Side-chain swaps in a nanobody against a histidine kinase

The target is a histidine kinase, or possibly a single domain of one. Its binding site combines a largely hydrophobic helix face, a short strand, part of another helix and the surrounding loops. The binder is a 124-residue nanobody. Every structure and outcome here comes from a predictive model, so each is a plausible estimate and not a measurement.

Target sequence: MLRAFRGKRLIVVERRPSLTAACHAQLTAAGATVAGPVSSVEQVLNLLEAGDVDGAIIDVKVDVEMMLRLAMLLESMATPFVFASFIDVNSEGYAFTGDRKHLRKIADVLFGSPGPASTLH

Starting nanobody: QVQLQESGGGLVQAGGSLRLSCTTSGFIFSILGISWFRQAPGEEREFVGEIIVIGDSTRYADSVKGRFTISRDNAKNTFYLQMNSLKTEDTAVYYCARRVGGFLRVSERWFDPWGQGTQVTVSS

In silico complex, binder last:
């Protein structure tokens, strides 16, 4: 179920420390490496330049200007990303709490599953 | 969870106009973008256009450029698709969808949730 994370290097971006130890442990148990968490566009750029990054998970609590700068940077580097809520499931992002169901949804966004509608038309 | 509801579909004559609405159930400041897709019977879903929060920029599929316009009303948590100079080829179910990741990519995996769809029928 979470095998899509195996061998993946993920940047985690947050404004404040929000990534739980349980969520971090679930990602590590699935075979992912967490780069960060980090809290600035400059730190994200440094991580992107330093190694192969497979994706980014961005807390919805970062401000709009940071969201825009990160979206532009990550797209320019061809790095998939998703917005997620690290604390509150009622936010406008995906929940990122260590629950396997929530982590599966994040993996599907970041790495894709072969869906009949997912084509390069 | 954010929910999307389309409205405004219906029957219209070719050359006519129609405005679709996509009302969100939540505050939208964290939304990277809202996209419109359409699906004709027996066809795959096709990208129509997107409004991206970055600079209120919009972009459109070539088949609708110059005829369709996306706008938003933040006070009403609503996005609009204004469709002008409608053609019979525009007949489809129209969906709005929230972008949750990627940037400028149009694969459906980058969008969640999706609205239920609203039928637009353009008669000759």
């Amino acid at each position: 179920m979470l095998r899509a994370f195996r061998g993946k290097r993920l940047i985690v971006v947050e404004r404040r420390p929000s990534l739980t130890a349980a969520c971090h442990a679930q990602l590590t148990a699935a075979g992912a490496t967490v780069a960060g968490p980090v809290s600035s566009v400059e730190q994200v750029l440094n991580l992107l330049e330093a190694g192969d990054v497979d994706g980014a998970i961005i807390d919805v609590k970062v401000d709009v200007e940071m969201m825009l700068r990160l979206a532009m940077l990550l797209e320019s580097m061809a790095t998939p990303f998703v917005f997620a809520s690290f604390i509150d499931v009622n936010s406008e992002g995906y929940a990122f709490t260590g629950d396997r169901k929530h982590l599966r949804k994040i993996a599907d966004v970041l790495f894709g599953s072969p869906g009949p509608a997912s084509t390069l038309h | 969870q954010v929910q999307l509801q389309e409205s405004g579909g219906g029957l219209v004559q070719a050359g006519g106009s129609l405005r679709l609405s996509c009302t969100t159930s939540g505050f939208i400041f964290s939304i990277l973008g809202i996209s419109w897709f359409r699906q004709a019977p027996g066809e795959e879903r096709e990208f129509v256009g997107e409004i991206i929060v970055i600079g209120d920029s919009t972009r459109y599929a070539d088949s609708v450029k110059g005829r369709f316009t996306i706008s938003r009303d933040n006070a009403k948590n609503t996005f609009y698709l204004q469709m002008n100079s409608l053609k019979t080829e525009d007949t489809a179910v129209y969906y709005c969808a929230r972008r949750v990741g990627g940037f400028l990519r149009v694969s459906e995996r980058w969008f969640d949730p999706w609205g239920q769809g609203t039928q637009v029928t353009v008669s000759s």

Numbering runs sequentially along each chain and follows no antibody scheme. Each design carries one or more swaps in the parent, meaning the best nanobody so far. Target residues are always identified as such, and all others belong to the binder.

At the start, most contacts come from CDR3. V100 pairs its backbone with target F83, F103 lies against target A71, M72 and F81, and R105 forms a salt bridge with target E75. From the other loops, L32 meets target F83 and I54 meets target L68.

The first design is V106T, at a CDR3 valine with no lasting contact with the target. It ranks better than the start and becomes the parent. Threonine makes no lasting contact either, so the interface does not explain the gain. Its similar shape and greater polarity may simply suit this spot in the loop.

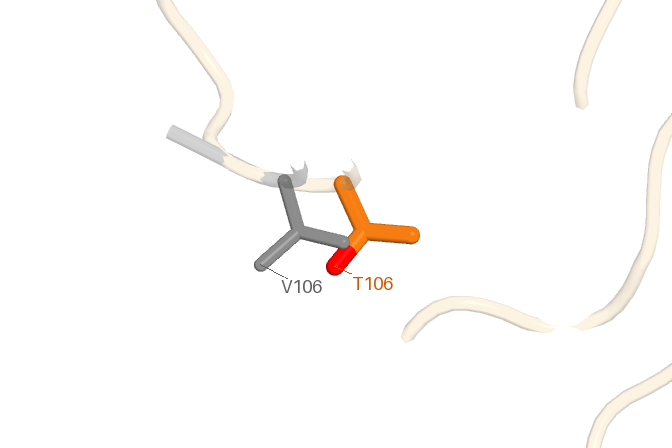
V106T is shown with no target residue near enough to draw; in close-ups the old side chain is gray, the new one orange and target residues blue. In every panel, a dashed line is a polar contact in that particular model; the text follows the consensus of the predictions, so the two can differ.

R109Y replaces a CDR3 arginine that hydrogen-bonds to the backbone of target V109 and L110. The design ranks far worse, and no reliable bound arrangement emerges. Arginine offers several hydrogen-bond donors on a flexible arm, and a rigid tyrosine probably cannot serve those backbone carbonyls in the same way.

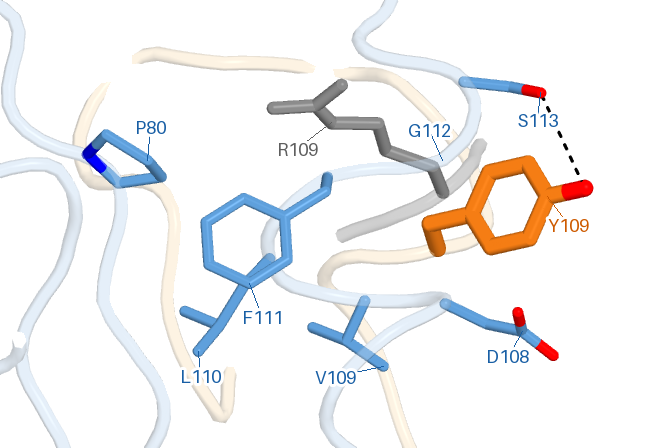
R109Y is shown with target P80 and the stretch from D108 to S113.

F29S+I31W+I54Y changes two loops. In CDR1, F29 grazes target V60 and K61 while I31 has no regular partner; in CDR2, I54 rests on target V64 and L68. This design is expected to be a stronger binder, and all three swaps carry forward. The nanobody shifts, and Y54 keeps the isoleucine's partners while adding packing and a hydrogen bond with target E65. S29 and W31 make only light contacts, but L32 now meets target M67 and L68, and I52 reaches target L68. Fuller coverage of the helix is a likely reason, though no single swap can take the credit.

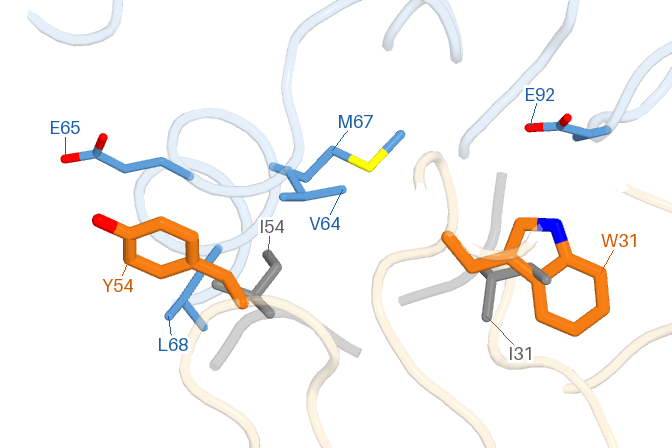
I54Y and I31W are shown with target V64, E65, M67, L68 and E92.

W31Y+Y54F+G101L alters the tryptophan that brushes target V64, M67 and E92, the tyrosine bonded to target E65, and a CDR3 glycine that skims target F81, V82 and F83. It underperforms badly in silico and cannot be placed on the target with confidence. Phenylalanine lacks the bonding hydroxyl, and leucine may crowd the strand, but these effects cannot be separated here.

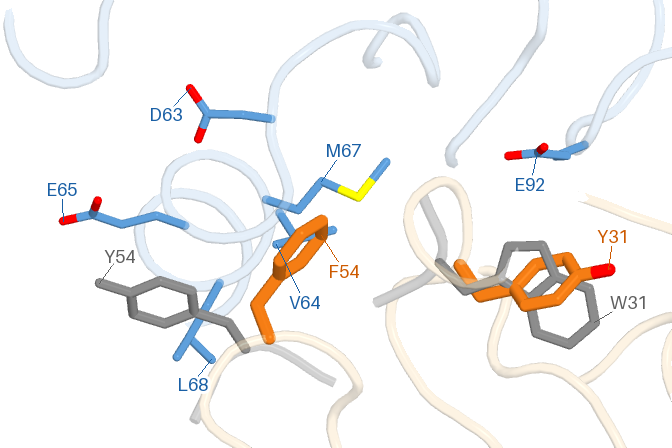
Y54F and W31Y, laid onto the parent's pose, are shown with target D63, V64, E65, M67, L68 and E92.

V100M changes the CDR3 residue that pairs backbones with target F83 and leans on target Y94. It outperforms the parent in silico and takes its place. Methionine retains both contacts and also packs against target F83. Its longer, flexible side chain probably fills the space by these aromatic residues more completely.

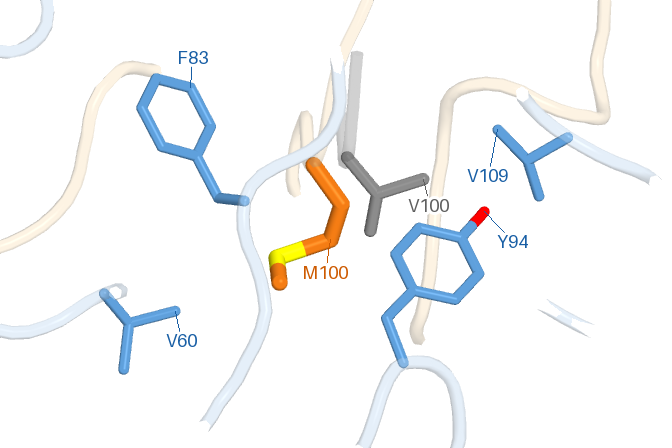
V100M is shown with target V60, F83, Y94 and V109.

G102F puts a ring on a CDR3 glycine that lies lightly against target F81. The design is expected to be a much weaker binder, with no dependable pose. The loop runs close to the strand here, so there may be no room for a ring, or the turn may need glycine's backbone freedom.

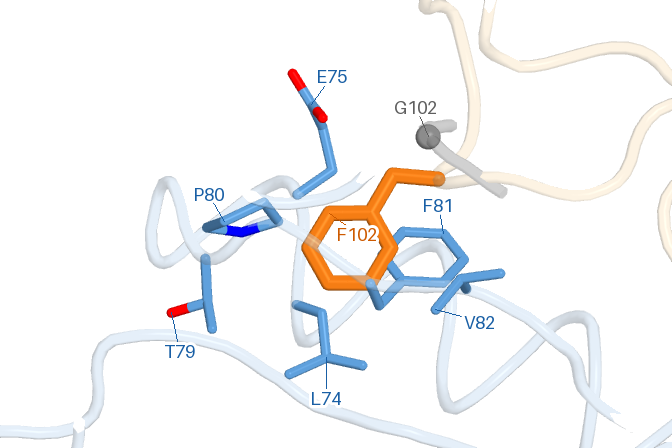
G102F, laid onto the parent's pose, is shown with target L74, E75 and T79 through V82.

In S30D+I52L+Y54R, the old serine grazes target V64 and M67, the isoleucine rests on target L68, and the tyrosine covers target V64, E65 and L68. The design ranks far worse. D30 and R54 both pack against target V64, but position 54 loses its other partners and L52 has no stable contact. L32 also lets go of target L68, and M100 no longer packs against target F83. Two new charges may suit this greasy patch poorly, although the change of shape at 52 could contribute too.

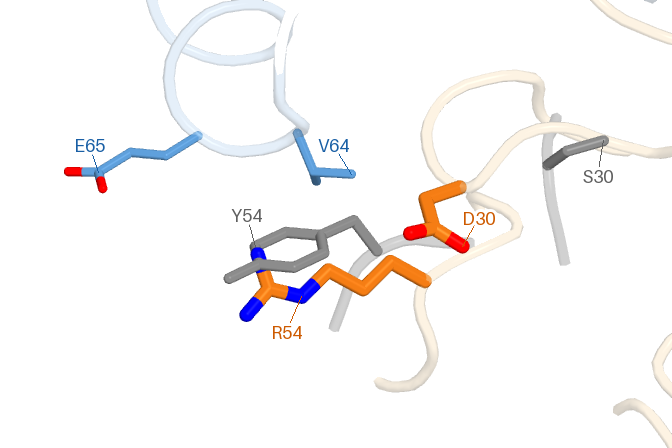
Y54R and S30D are shown with target V64 and E65, with the parent laid onto the new pose.

G101F changes only the glycine that skims the target strand from F81 to F83. It underperforms by a wide margin in silico, leaving no convincing complex. Bulk here probably keeps the loop from lying along the strand, which would also fit the earlier design containing G101L.

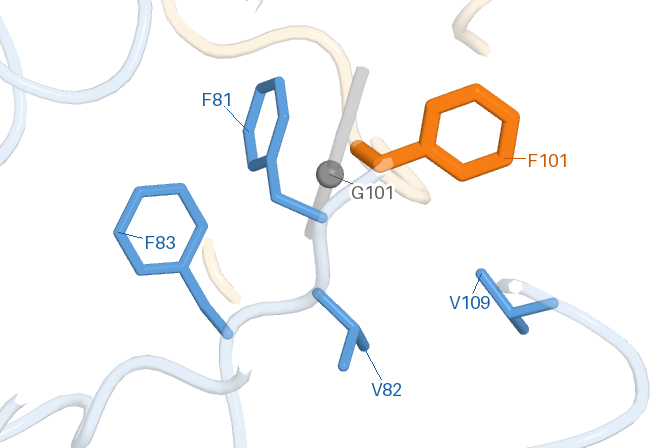
G101F is shown with target F81, V82, F83 and V109.

S30I replaces the CDR1 serine at the edge of target V64 and M67. The design ranks worse. Isoleucine finds no steady partner, and M100 loses its packing against target F83. A bulky side chain branched near the backbone may disturb how the loop sits, even beside a hydrophobic surface.

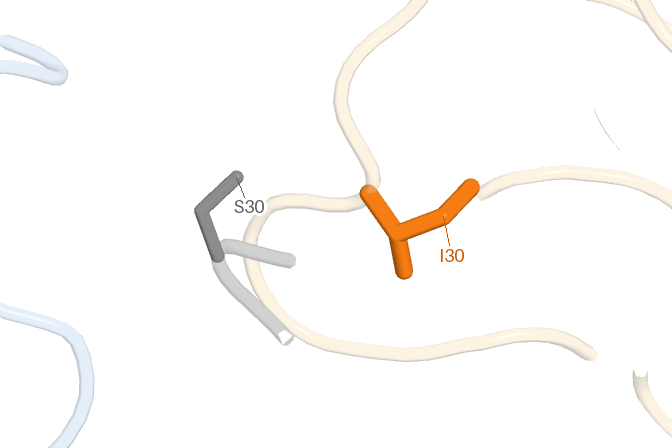
S30I is shown with the parent laid onto the new pose and no target residue near enough to draw.

I28T+Y54L+D112I spans all three loops. In the parent, I28 has no lasting contact, Y54 covers target V64, E65 and L68, and D112 lies against target Y94. The design is expected to be a stronger binder and becomes the parent. T28 just reaches target K61, L54 keeps the tyrosine's packing without its hydrogen bond, and I112 spreads over target E92, G93 and Y94. S30 settles against target V64 and M67, and P113 against target E92, while L32 loses its packing with target M67 and I52 with target L68. Broader contact with the target loop around Y94 may help. The credit is shared, but the hydrogen bond from position 54 appears dispensable.

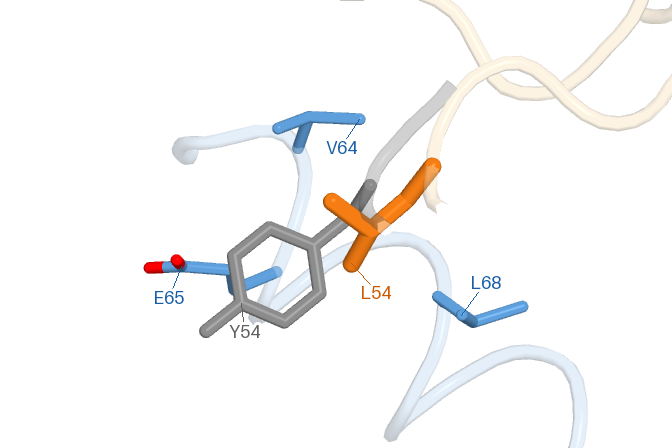
Y54L is shown with target V64, E65 and L68.

E108L replaces a CDR3 glutamate that has no regular target partner. It ranks about the same, and the parent stays. Leucine only brushes H121 at the end of the target chain, probably too marginal a contact to matter.

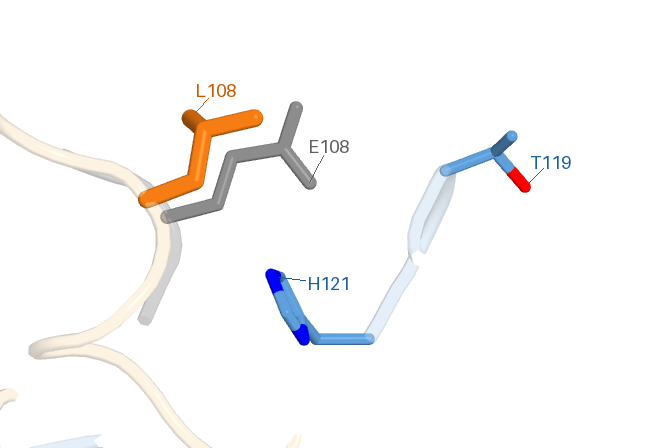
E108L is shown with target T119 and H121.

W31V+M100L+G102L changes the tryptophan grazing target V64 and M67, the methionine against target F83 and Y94, and a glycine that now pairs backbones with target F81. The design ranks far worse and has no trustworthy pose. Given G102F, leucine at 102 is a reasonable suspect, but the other swaps are not tested alone.

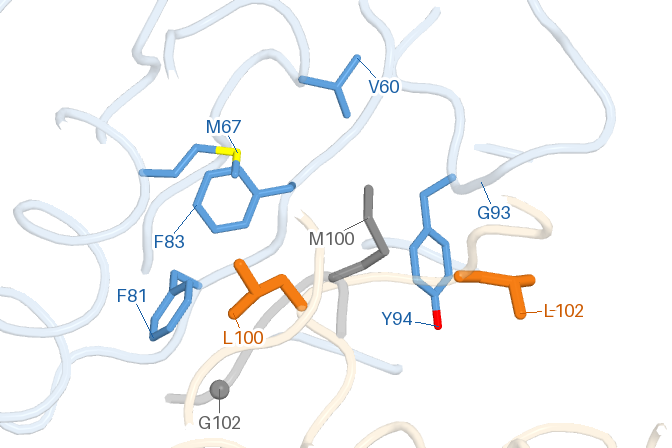
M100L and G102L are shown with target V60, M67, F81, F83, G93 and Y94.

In T28N+I52M+T106N, the old T28 lightly touches target K61, I52 lightly touches target L68, and T106 has no stable contact. This is expected to be a far weaker binder, and its placement is uncertain. Such sparse contacts do not explain the drop. All three swaps remove a branch next to the backbone, so altered loop shape is one possibility.

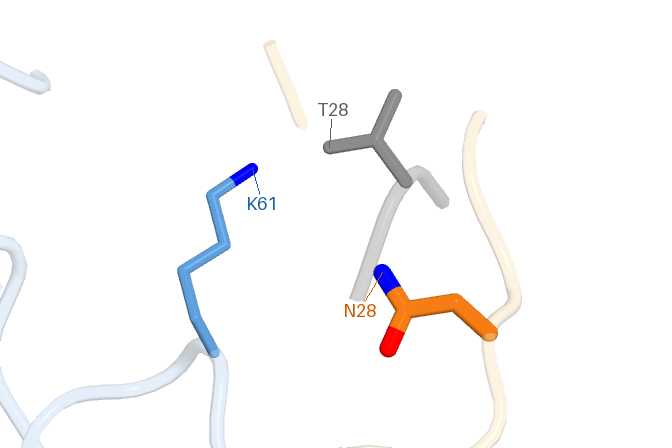
T28N, laid onto the parent's pose, is shown with target K61.

W110Y exchanges one aromatic for another where CDR3 rests on target V109. It underperforms heavily in silico. Tyrosine keeps that contact and R109 gains one with target G112, but the backbone hydrogen bond between G102 and target F81 disappears. The larger tryptophan may brace the loop in the shape that pairs with the strand.

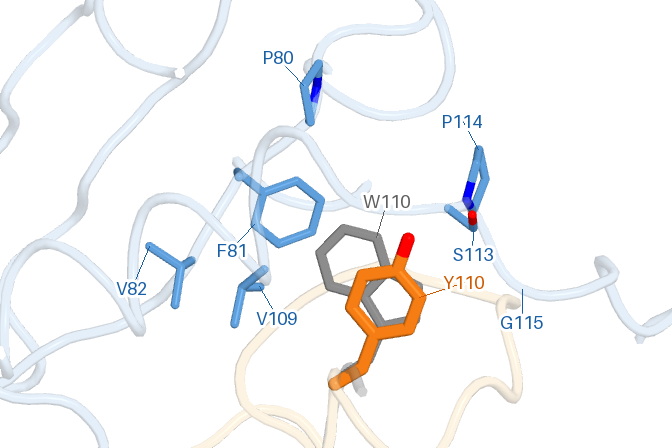
W110Y is shown with target P80 through V82, V109 and S113 through G115.

S30K replaces a serine that, in this parent, packs against target V64 and M67 and hydrogen-bonds to the backbone of that valine. The design ranks level with the parent and is not kept. Lysine only grazes the same residues, so the serine's hydrogen bond seems inessential. An unbranched chain may fit more easily than isoleucine did, although the parents differ.

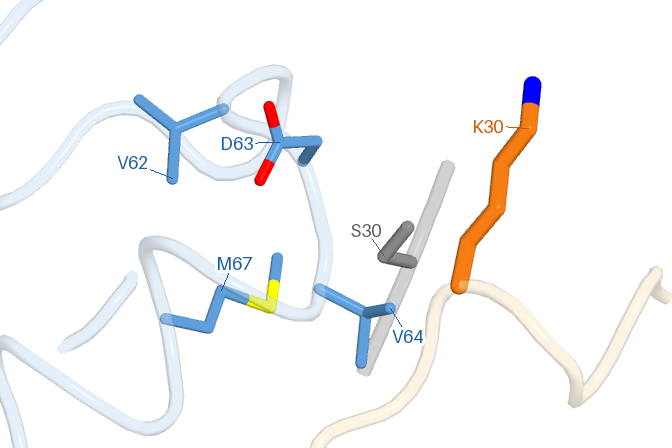
S30K is shown with target V62, D63, V64 and M67.

W31S+V53K+R109A changes W31 and the CDR2 residue V53, both in glancing contact with target V64, along with the arginine hydrogen-bonded to target Y94 and V109. It ranks far worse, with no reliable docking. Loss of the arginine side chain is a plausible cause, in line with R109Y, but a new charge near the hydrophobic helix face could also hurt.

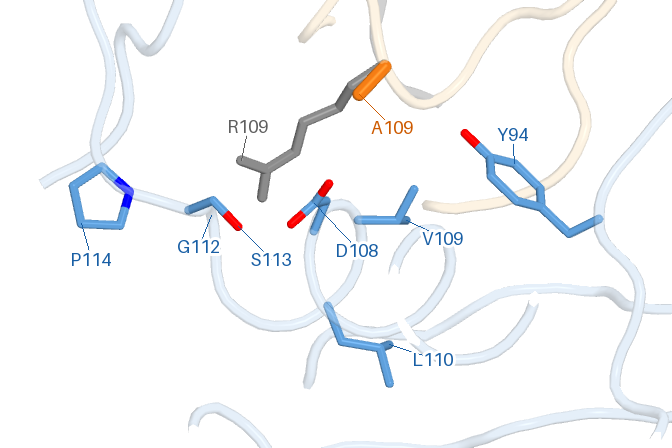
R109A is shown with target Y94, D108 through L110 and G112 through P114.

W31I restores the starting residue where tryptophan brushes target V64 and M67. The design outperforms the parent in silico and is kept. Isoleucine itself only grazes target V64, but L32 regains target M67 and M100 reaches target V60, while P113 loses target E92. The smaller residue probably lets other side chains settle closer. A swap that arrives in a successful group, as the tryptophan did, need not be the best choice for its position.

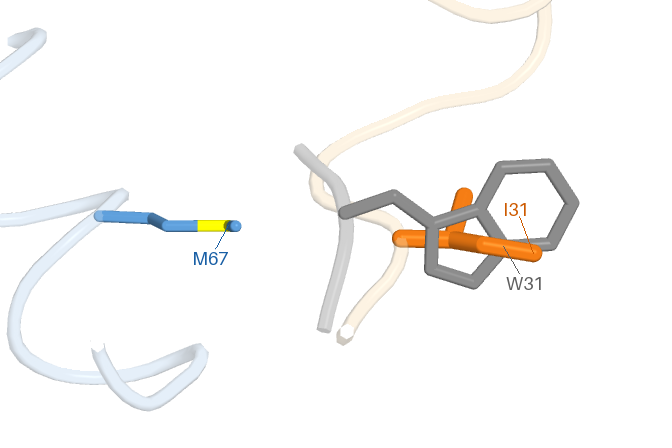
W31I is shown with target M67.

In T28Q+L32F+R109V, the old threonine hydrogen-bonds to target K61, the leucine sits against target M67, L68 and F83, and the arginine bonds to target Y94 and V109. The design is expected to be a much weaker binder. The pose moves: F32 keeps the leucine's partners, but Q28 has no lasting contact, and the new valine touches target V109 without either hydrogen bond. S29 leaves target V60, S30 moves onto it from target V64 and M67, and P113 regains target E92. The lost hydrogen bonds are a likely cost, though the blame cannot be assigned to one swap.

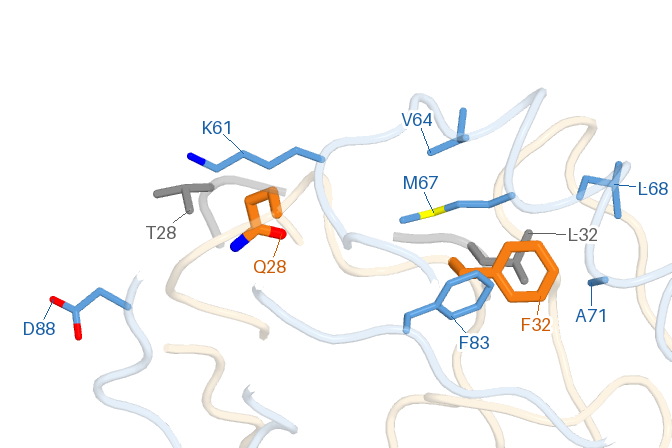
L32F and T28Q are shown with target K61, V64, M67, L68, A71, F83 and D88.

The best design overall is the one produced by W31I. It differs from the start by I28T+F29S+I54L+V100M+V106T+D112I, ranks far better, and has a confidently predicted interface.

Final nanobody: QVQLQESGGGLVQAGGSLRLSCTTSGFTSSILGISWFRQAPGEEREFVGEIIVLGDSTRYADSVKGRFTISRDNAKNTFYLQMNSLKTEDTAVYYCARRMGGFLRTSERWFIPWGQGTQVTVSS

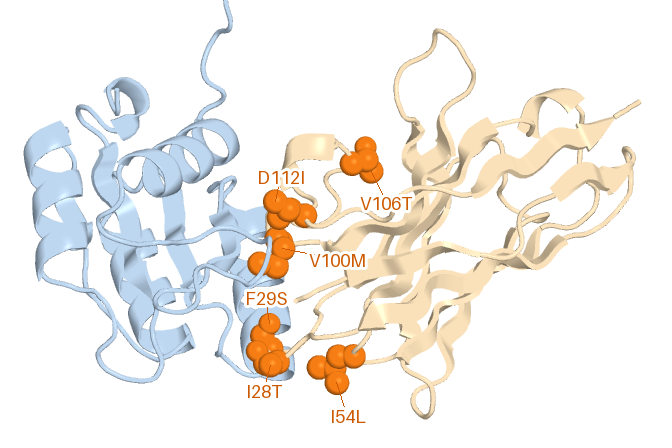
The whole final complex is shown with the target pale blue, the binder pale orange and side chains that differ from the start as orange spheres.

Against this target, the predictions favor a CDR3 that lies along the strand, with M100 and G102 pairing backbones with target F83 and F81. Position 100 does best with a long, flexible hydrophobic side chain that reaches target V60, F83 and Y94. Glycine is favored at 101 and 102, arginine at 109 for its hydrogen bonding, and tryptophan at 110 against target P80 and V109. F103 between the helix and strand, and R105 paired with target E75, also carry the modelled interface, although neither is varied.

Around that core, the predictions favor moderately sized hydrophobic residues: L32 and L54 on the target helix, I31 beside them, and I112 on target G93 and Y94. Small polar residues at 28 to 30 and threonine at 106 complete the best design, with the caution that several of these choices are tested only in groups. What the predictions advise against is bulk at 101 or 102, replacing R109, a smaller ring at 110 and isoleucine at 30, and, less certainly, charge at 53 or 54 near target V64 and L68.